# Side-chain chemistry at a minibinder interface with an AXH domain-containing protein

A surface that mixes aromatic rings with charged groups poses a double problem: a binder must shield the rings from water while leaving polar atoms solvated or paired. The site considered here, on the AXH domain-containing protein from the Parcubacteria group, was such a surface.

Target sequence: MTKRYKVRSKVVLWPGEQGAWHFAYVDKKQSALIRERYKGPRRGFGGIRVAVTLGKTKWETSIFPHKLSGTYLLPLKASIRRAEGIGADDTITFTLDIS

Starting minibinder: SDELEDRQFFAFSDFVNFGEAILENVEKDKKKVKELRKMFLELAKEFPKVAKLVANFLIHSVRVLVKDPKRKAAQIKILKEVLEEVKSQ

The two are predicted to dock like this:
Amino acid sequence: MTKRYKVRSKVVLWPGEQGAWHFAYVDKKQSALIRERYKGPRRGFGGIRVAVTLGKTKWETSIFPHKLSGTYLLPLKASIRRAEGIGADDTITFTLDIS
Amino acid sequence: SDELEDRQFFAFSDFVNFGEAILENVEKDKKKVKELRKMFLELAKEFPKVAKLVANFLIHSVRVLVKDPKRKAAQIKILKEVLEEVKSQ
Repeated sequence: MTKRYKVRSKVVLWPGEQGAWHFAYVDKKQSALIRERYKGPRRGFGGIRVAVTLGKTKWETSIFPHKLSGTYLLPLKASIRRAEGIGADDTITFTLDIS
Repeated sequence: SDELEDRQFFAFSDFVNFGEAILENVEKDKKKVKELRKMFLELAKEFPKVAKLVANFLIHSVRVLVKDPKRKAAQIKILKEVLEEVKSQ
């Protein structure tokens, strides 16, 4: 059964080798629910496959655990950012569908 | 561009996983820490800026989130050693 999580988060930047790297955290509360409920296979490095809806854009990717803070990280690829007009420090709302 | 971003993303994920595994084992499995440290440093040769950023991020996370002072000190010490070794490569 697919579970749906609605997340509101701020886009954060990390320096990359060729430009800034963008991602958003999944809040601690929802990350704990995801961790508790998810029984499926893990991608490399503990990742969980998700279907993401952000504005008008839908795609599949993986979220990755940050165990110390109890959060997951959602990468925001350049193509998605261009399509949605997203930049650093923007607050975004997205939905994760996880089987 | 998308290929490079993907490679950096996988590198970021690897660094976080290796670093967190180092922290989980620093007090109980020195052989595993040595192996994980080598993996972190090898990847850092290709992605030195991401490695430095992740090491600093993990140091900050340990300072804020780890309560036990002995564990905190041990975890910060190993991460600072890794960070300095990345800088010296």

The binder met the target through its first and third helices. All structures and binding changes were computed rather than measured, reflecting how a structure prediction model judged each variant's interface. Each mutation was made in the best binder so far, called the working design, and compared with it.

## 1. F12Q

F12Q was predicted to be deleterious. In the binder's first helix, Phe12 had rested against target Trp21 and Leu73, whereas the glutamine variant could not be placed reliably. A polar amide was probably a poor substitute for the ring on this nonpolar patch.

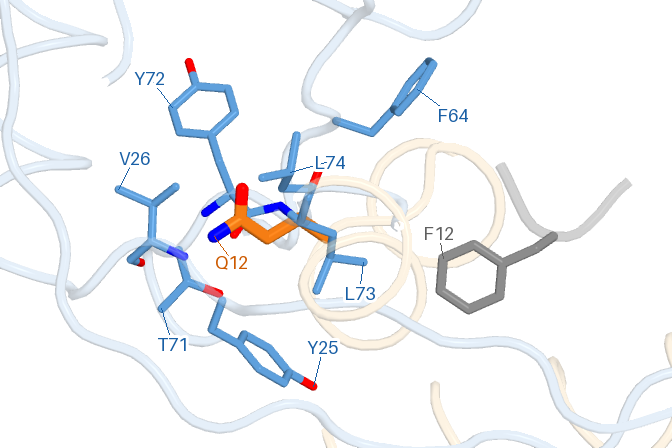
F12Q overlaid on the earlier pose, with the old side chain gray, the new one orange and target residues, including Tyr25, Phe64 and Leu73, blue. Each close-up shows one of several predicted models, with close polar atoms joined by dashes; the text follows the consensus of the predictions, so the two can differ.

## 2. F18I

F18I ranked higher and entered the working design. Phe18, in the first helix, had lacked a stable partner, but isoleucine packed against Phe45 in a target loop. The compact, branched side chain may have fitted beside that ring more easily.

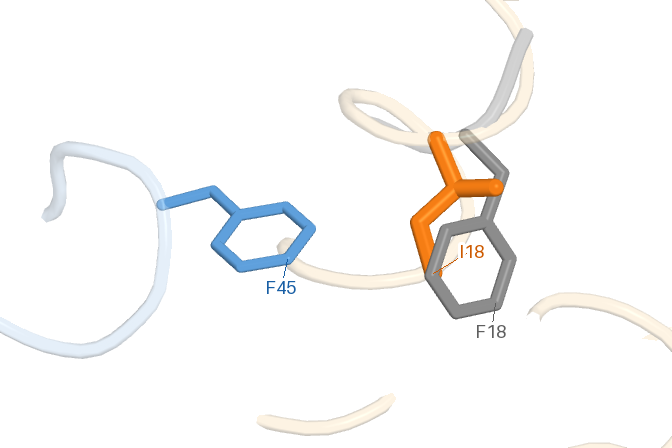
F18I beside target Phe45.

## 3. F9M

F9M was predicted to be neutral and was not retained. Phe9 of the first helix had contacted target Trp21, Phe64 and Pro75; methionine exchanged the Phe64 contact for one with Lys77. A flexible hydrophobic chain could apparently stand in for the ring.

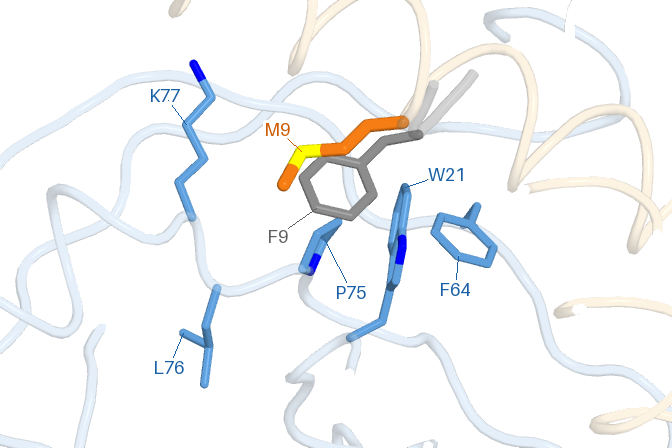
F9M with target Trp21, Phe64, Pro75 and Lys77.

## 4. S13W

S13W produced a large predicted loss. The small Ser13 of the first helix had lain against target Phe64, and with tryptophan no dependable binding arrangement emerged. There was probably too little room for an indole.

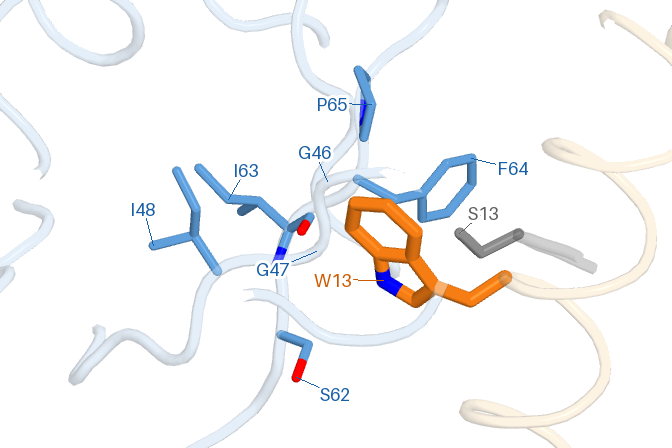
S13W near target Ser62, Ile63, Phe64 and Pro65.

## 5. Q8N

Q8N ranked lower. Both amides packed against target Trp21 from the first helix, but elsewhere binder Leu53 lost contact with target Trp14 while binder Phe10 reached target Arg43. Shortening the side chain may have shifted how the binder sat.

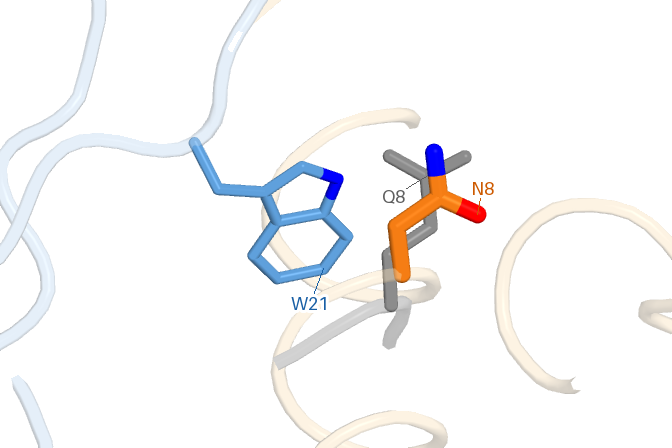
Q8N beside target Trp21.

## 6. F57D

F57D was predicted to bind far more weakly. From the third helix, Phe57 had covered target Trp14, Phe23 and His66; aspartate left the binder's placement uncertain. The mutation presumably removed aromatic packing and introduced a charge that was costly to bury.

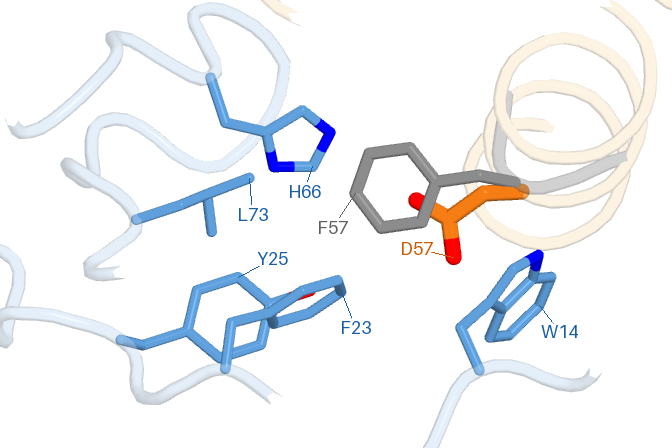
F57D overlaid on the earlier pose, with target Trp14, Phe23 and His66.

## 7. F57L

F57L also ranked far lower. Leucine preserved hydrophobic character, yet no convincing complex replaced the one in which phenylalanine met target Trp14, Phe23 and His66. This suggested that the ring's reach or flat shape mattered too.

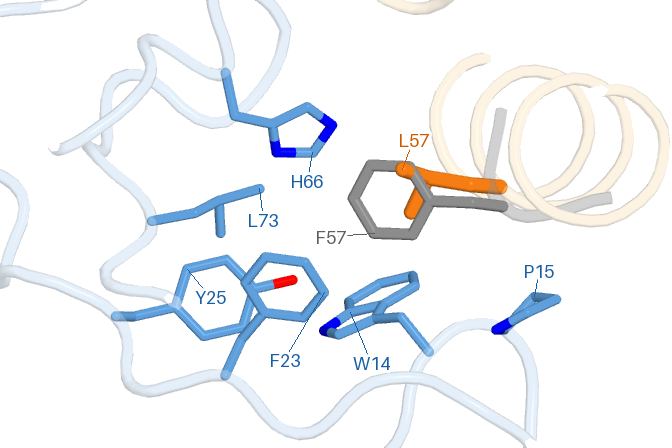
F57L among target Trp14, Phe23, Tyr25 and His66.

## 8. S61T

S61T was predicted to be strongly deleterious. Ser61 in the third helix had formed a hydrogen bond with target His66, and the variant had no well-defined pose. Because threonine keeps the hydroxyl, its added methyl may have crowded the site or misdirected that group.

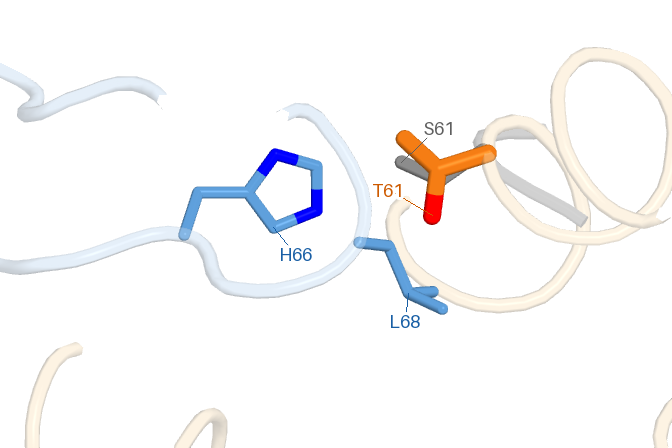
S61T with target His66 and Leu68.

## 9. V16L

V16L gave a predicted loss. Val16 in the first helix had only grazed target Pro65 and His66, and leucine additionally brushed Leu73. Meanwhile, binder Glu5 lost its hydrogen bond to the target Ala78 backbone, and binder Ile18 parted from target Phe45. The extra bulk possibly displaced the helix.

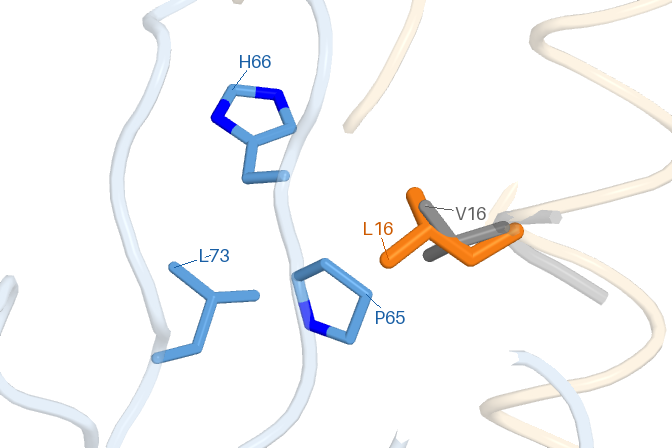
V16L near target Pro65, His66 and Leu73.

## 10. N17G

N17G brought a large predicted gain and joined F18I in the working design. Asn17 of the first helix had packed against target Phe45 and hydrogen-bonded to its backbone, whereas glycine made only glancing contact. The lost contacts did not explain the gain, although removing the side chain may have let the helix settle more comfortably against the target.

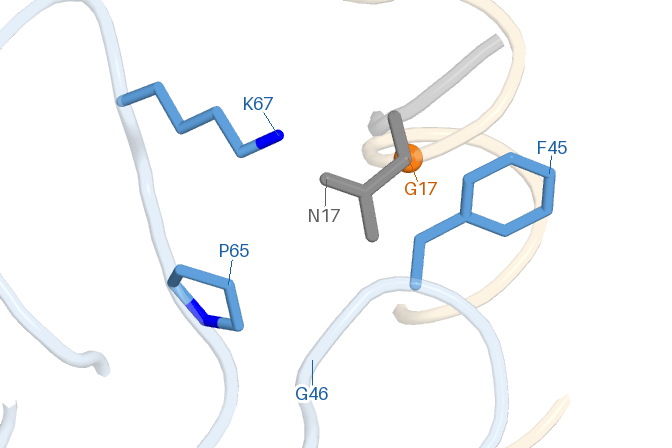
N17G with target Phe45, Gly46, Pro65 and Lys67.

## 11. L53Y

L53Y ranked far below the updated working design. Leu53 in the third helix had nestled against target Trp14, Pro15 and Trp21, but the tyrosine variant could not be positioned with confidence. Its long, rigid ring may have been too large for this space.

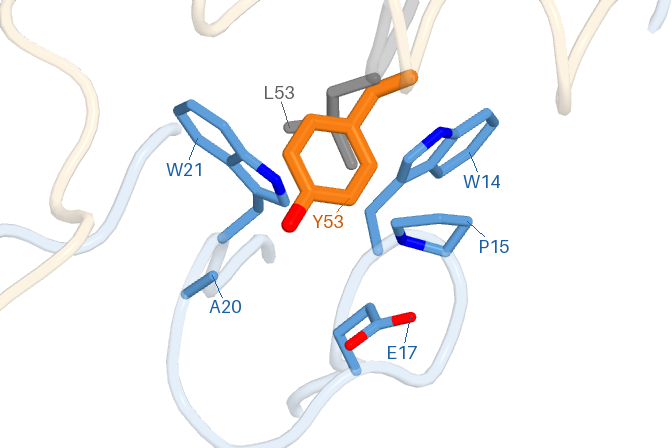
L53Y among target Trp14, Pro15, Glu17 and Trp21.

## 12. F9E

F9E was predicted to weaken binding greatly. Binder Phe9 now lay against target Trp21, Pro75 and Lys77, and glutamate yielded no trustworthy pose. Any attraction to the lysine apparently failed to repay the loss of nonpolar packing.

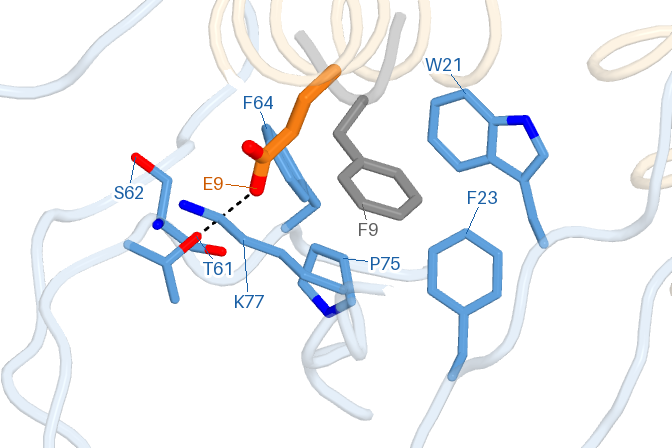
F9E with target Trp21, Phe23, Pro75 and Lys77.

## 13. F9N

F9N likewise incurred a large predicted loss. The packing against target Trp21, Pro75 and Lys77 gave way to an unresolved interface. Since methionine had been tolerated in an earlier working design, while neither glutamate nor uncharged asparagine was here, the position appeared to need a sizeable hydrophobic group.

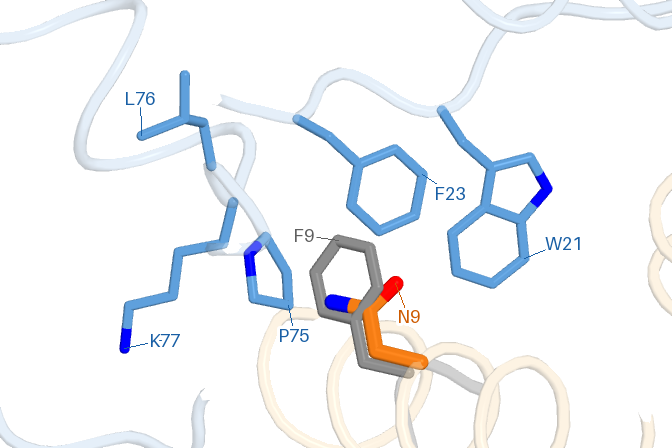
F9N near target Trp21, Pro75, Leu76 and Lys77.

## 14. E20W

E20W was predicted to be highly deleterious. Glu20 of the first helix had packed against target His66 and Lys67 and hydrogen-bonded to the backbone of Lys67 and Leu68. Tryptophan kept the packing but bonded to the target Pro65 backbone instead, and both it and binder Val66 contacted target Leu68. The added packing seemingly could not replace a carboxylate that accepted backbone hydrogen bonds.

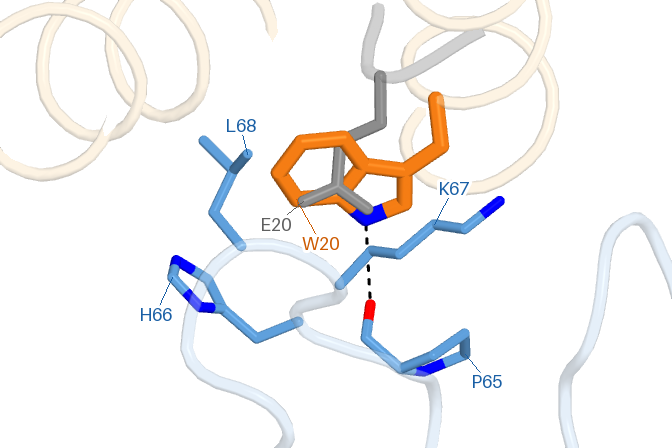
E20W beside target Pro65, His66, Lys67 and Leu68.

## 15. E5D

E5D ranked much lower. Early in the first helix, Glu5 had leaned on target Lys77 and hydrogen-bonded to the Ala78 backbone; with aspartate, the binding geometry was uncertain. The charge was unchanged, so shorter reach was a likely cause.

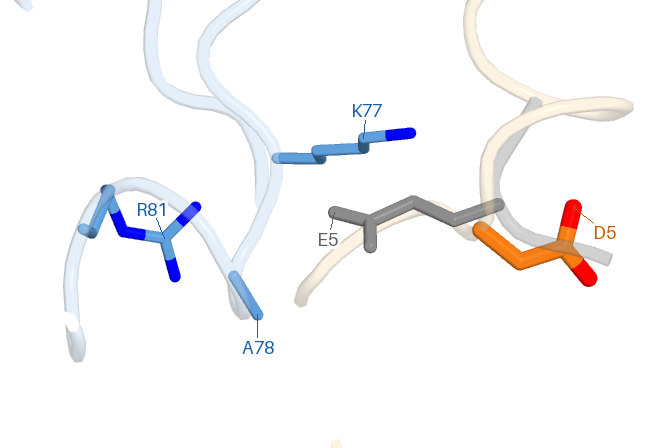
E5D overlaid on the earlier pose, with target Lys77, Ala78 and Arg81.

## 16. F10K

F10K caused a steep predicted loss. Phe10 in the first helix had merely skimmed target Arg43 and Ser62, yet the lysine variant lacked a reliable pose. Such faint contacts explained little, though repulsion from the arginine was one possibility.

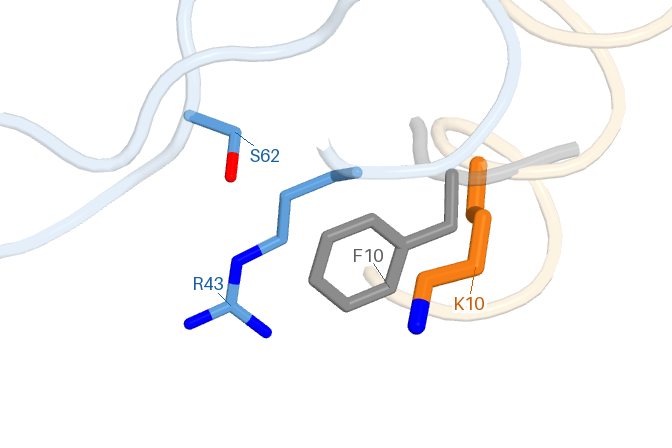
F10K near target Arg43 and Ser62.

## 17. F12W

F12W was predicted to bind much more weakly. In this working design, binder Phe12 sat among target Trp21, Phe23 and Phe64, and tryptophan left the complex poorly defined. Together with F12Q, this pointed to a nonpolar pocket with limited room.

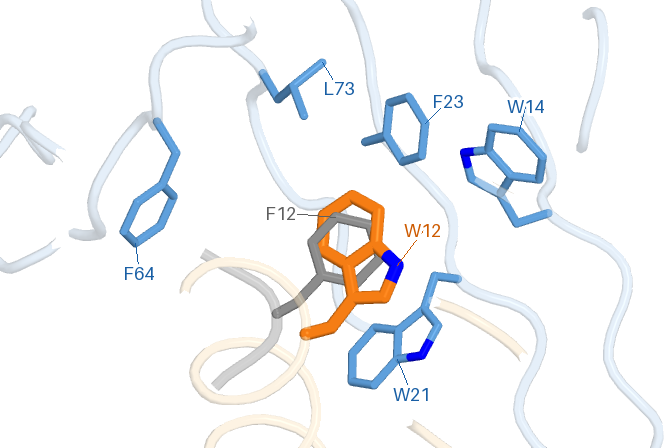
F12W among target Trp21, Phe23, Phe64 and Leu73.

## 18. E20R

E20R ranked far lower. Binder Glu20 had engaged the backbone of target Lys67 and Leu68, but no credible placement was found with arginine. Like tryptophan, its side chain donates hydrogen bonds rather than accepting them, and its charge may also have repelled target Lys67.

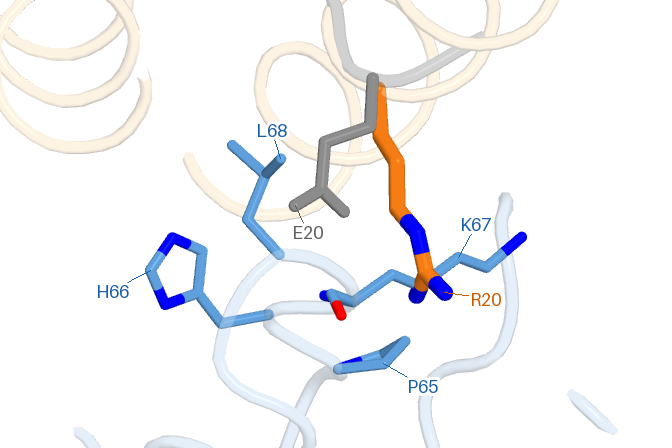
E20R overlaid on the earlier pose, with target His66, Lys67 and Leu68.

## 19. L53D

L53D was predicted to bind far more tightly and was retained. Leucine had simply packed against target Trp14, Pro15 and Trp21. Aspartate packed against target Gly16 and Trp21, and formed hydrogen bonds with Trp21, with the Glu17 backbone and, through its own backbone, with Trp14. Binder Phe9, Leu23 and Lys49 also gained contacts with target Leu76, Leu68 and Glu17, respectively. These interactions apparently outweighed the nearby negative charge of target Glu17.

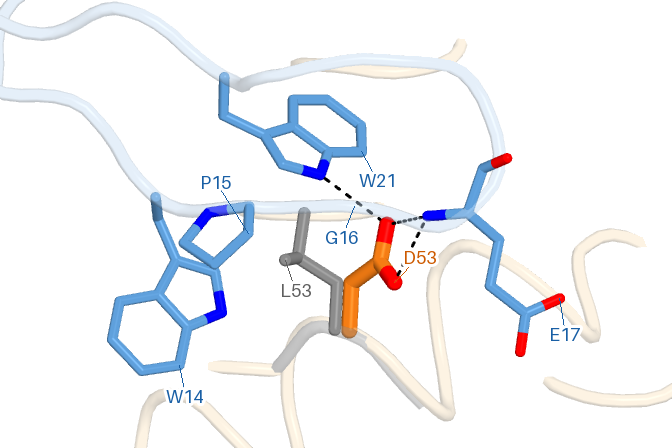
L53D with target Trp14, Gly16, Glu17 and Trp21.

## What the predictions favored

The best design overall carried N17G/F18I/L53D, ranked far above the start and had a confidently predicted interface.

Final sequence: SDELEDRQFFAFSDFVGIGEAILENVEKDKKKVKELRKMFLELAKEFPKVAKDVANFLIHSVRVLVKDPKRKAAQIKILKEVLEEVKSQ

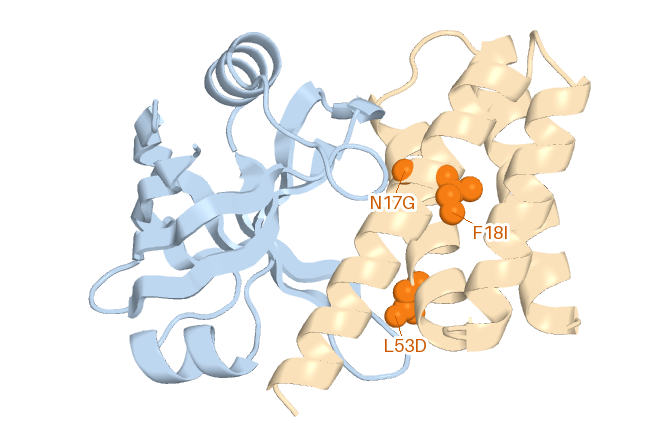
The final complex, with the target pale blue, the binder pale orange and the side chains changed by N17G/F18I/L53D as orange spheres.

The predictions favored closely fitted hydrophobic groups over the target's aromatic strands: phenylalanine at binder positions 12 and 57, and phenylalanine or methionine at 9. Beside target Phe45, they preferred glycine at 17 and isoleucine at 18. Added bulk was disfavored at binder Ser13, Val16 and Ser61, as was lysine in place of Phe10.

Around this core, they favored polar groups of suitable length: binder Glu5 and Glu20 reaching the target backbone, Ser61 pairing with target His66, and a short aspartate at 53, rather than leucine or tyrosine, beside target Trp21 and the adjoining loop. The changes to avoid, by these predictions, were polar replacements in the core, loss of the carboxylate at 20, and even conservative shortening at binder Glu5 or Gln8.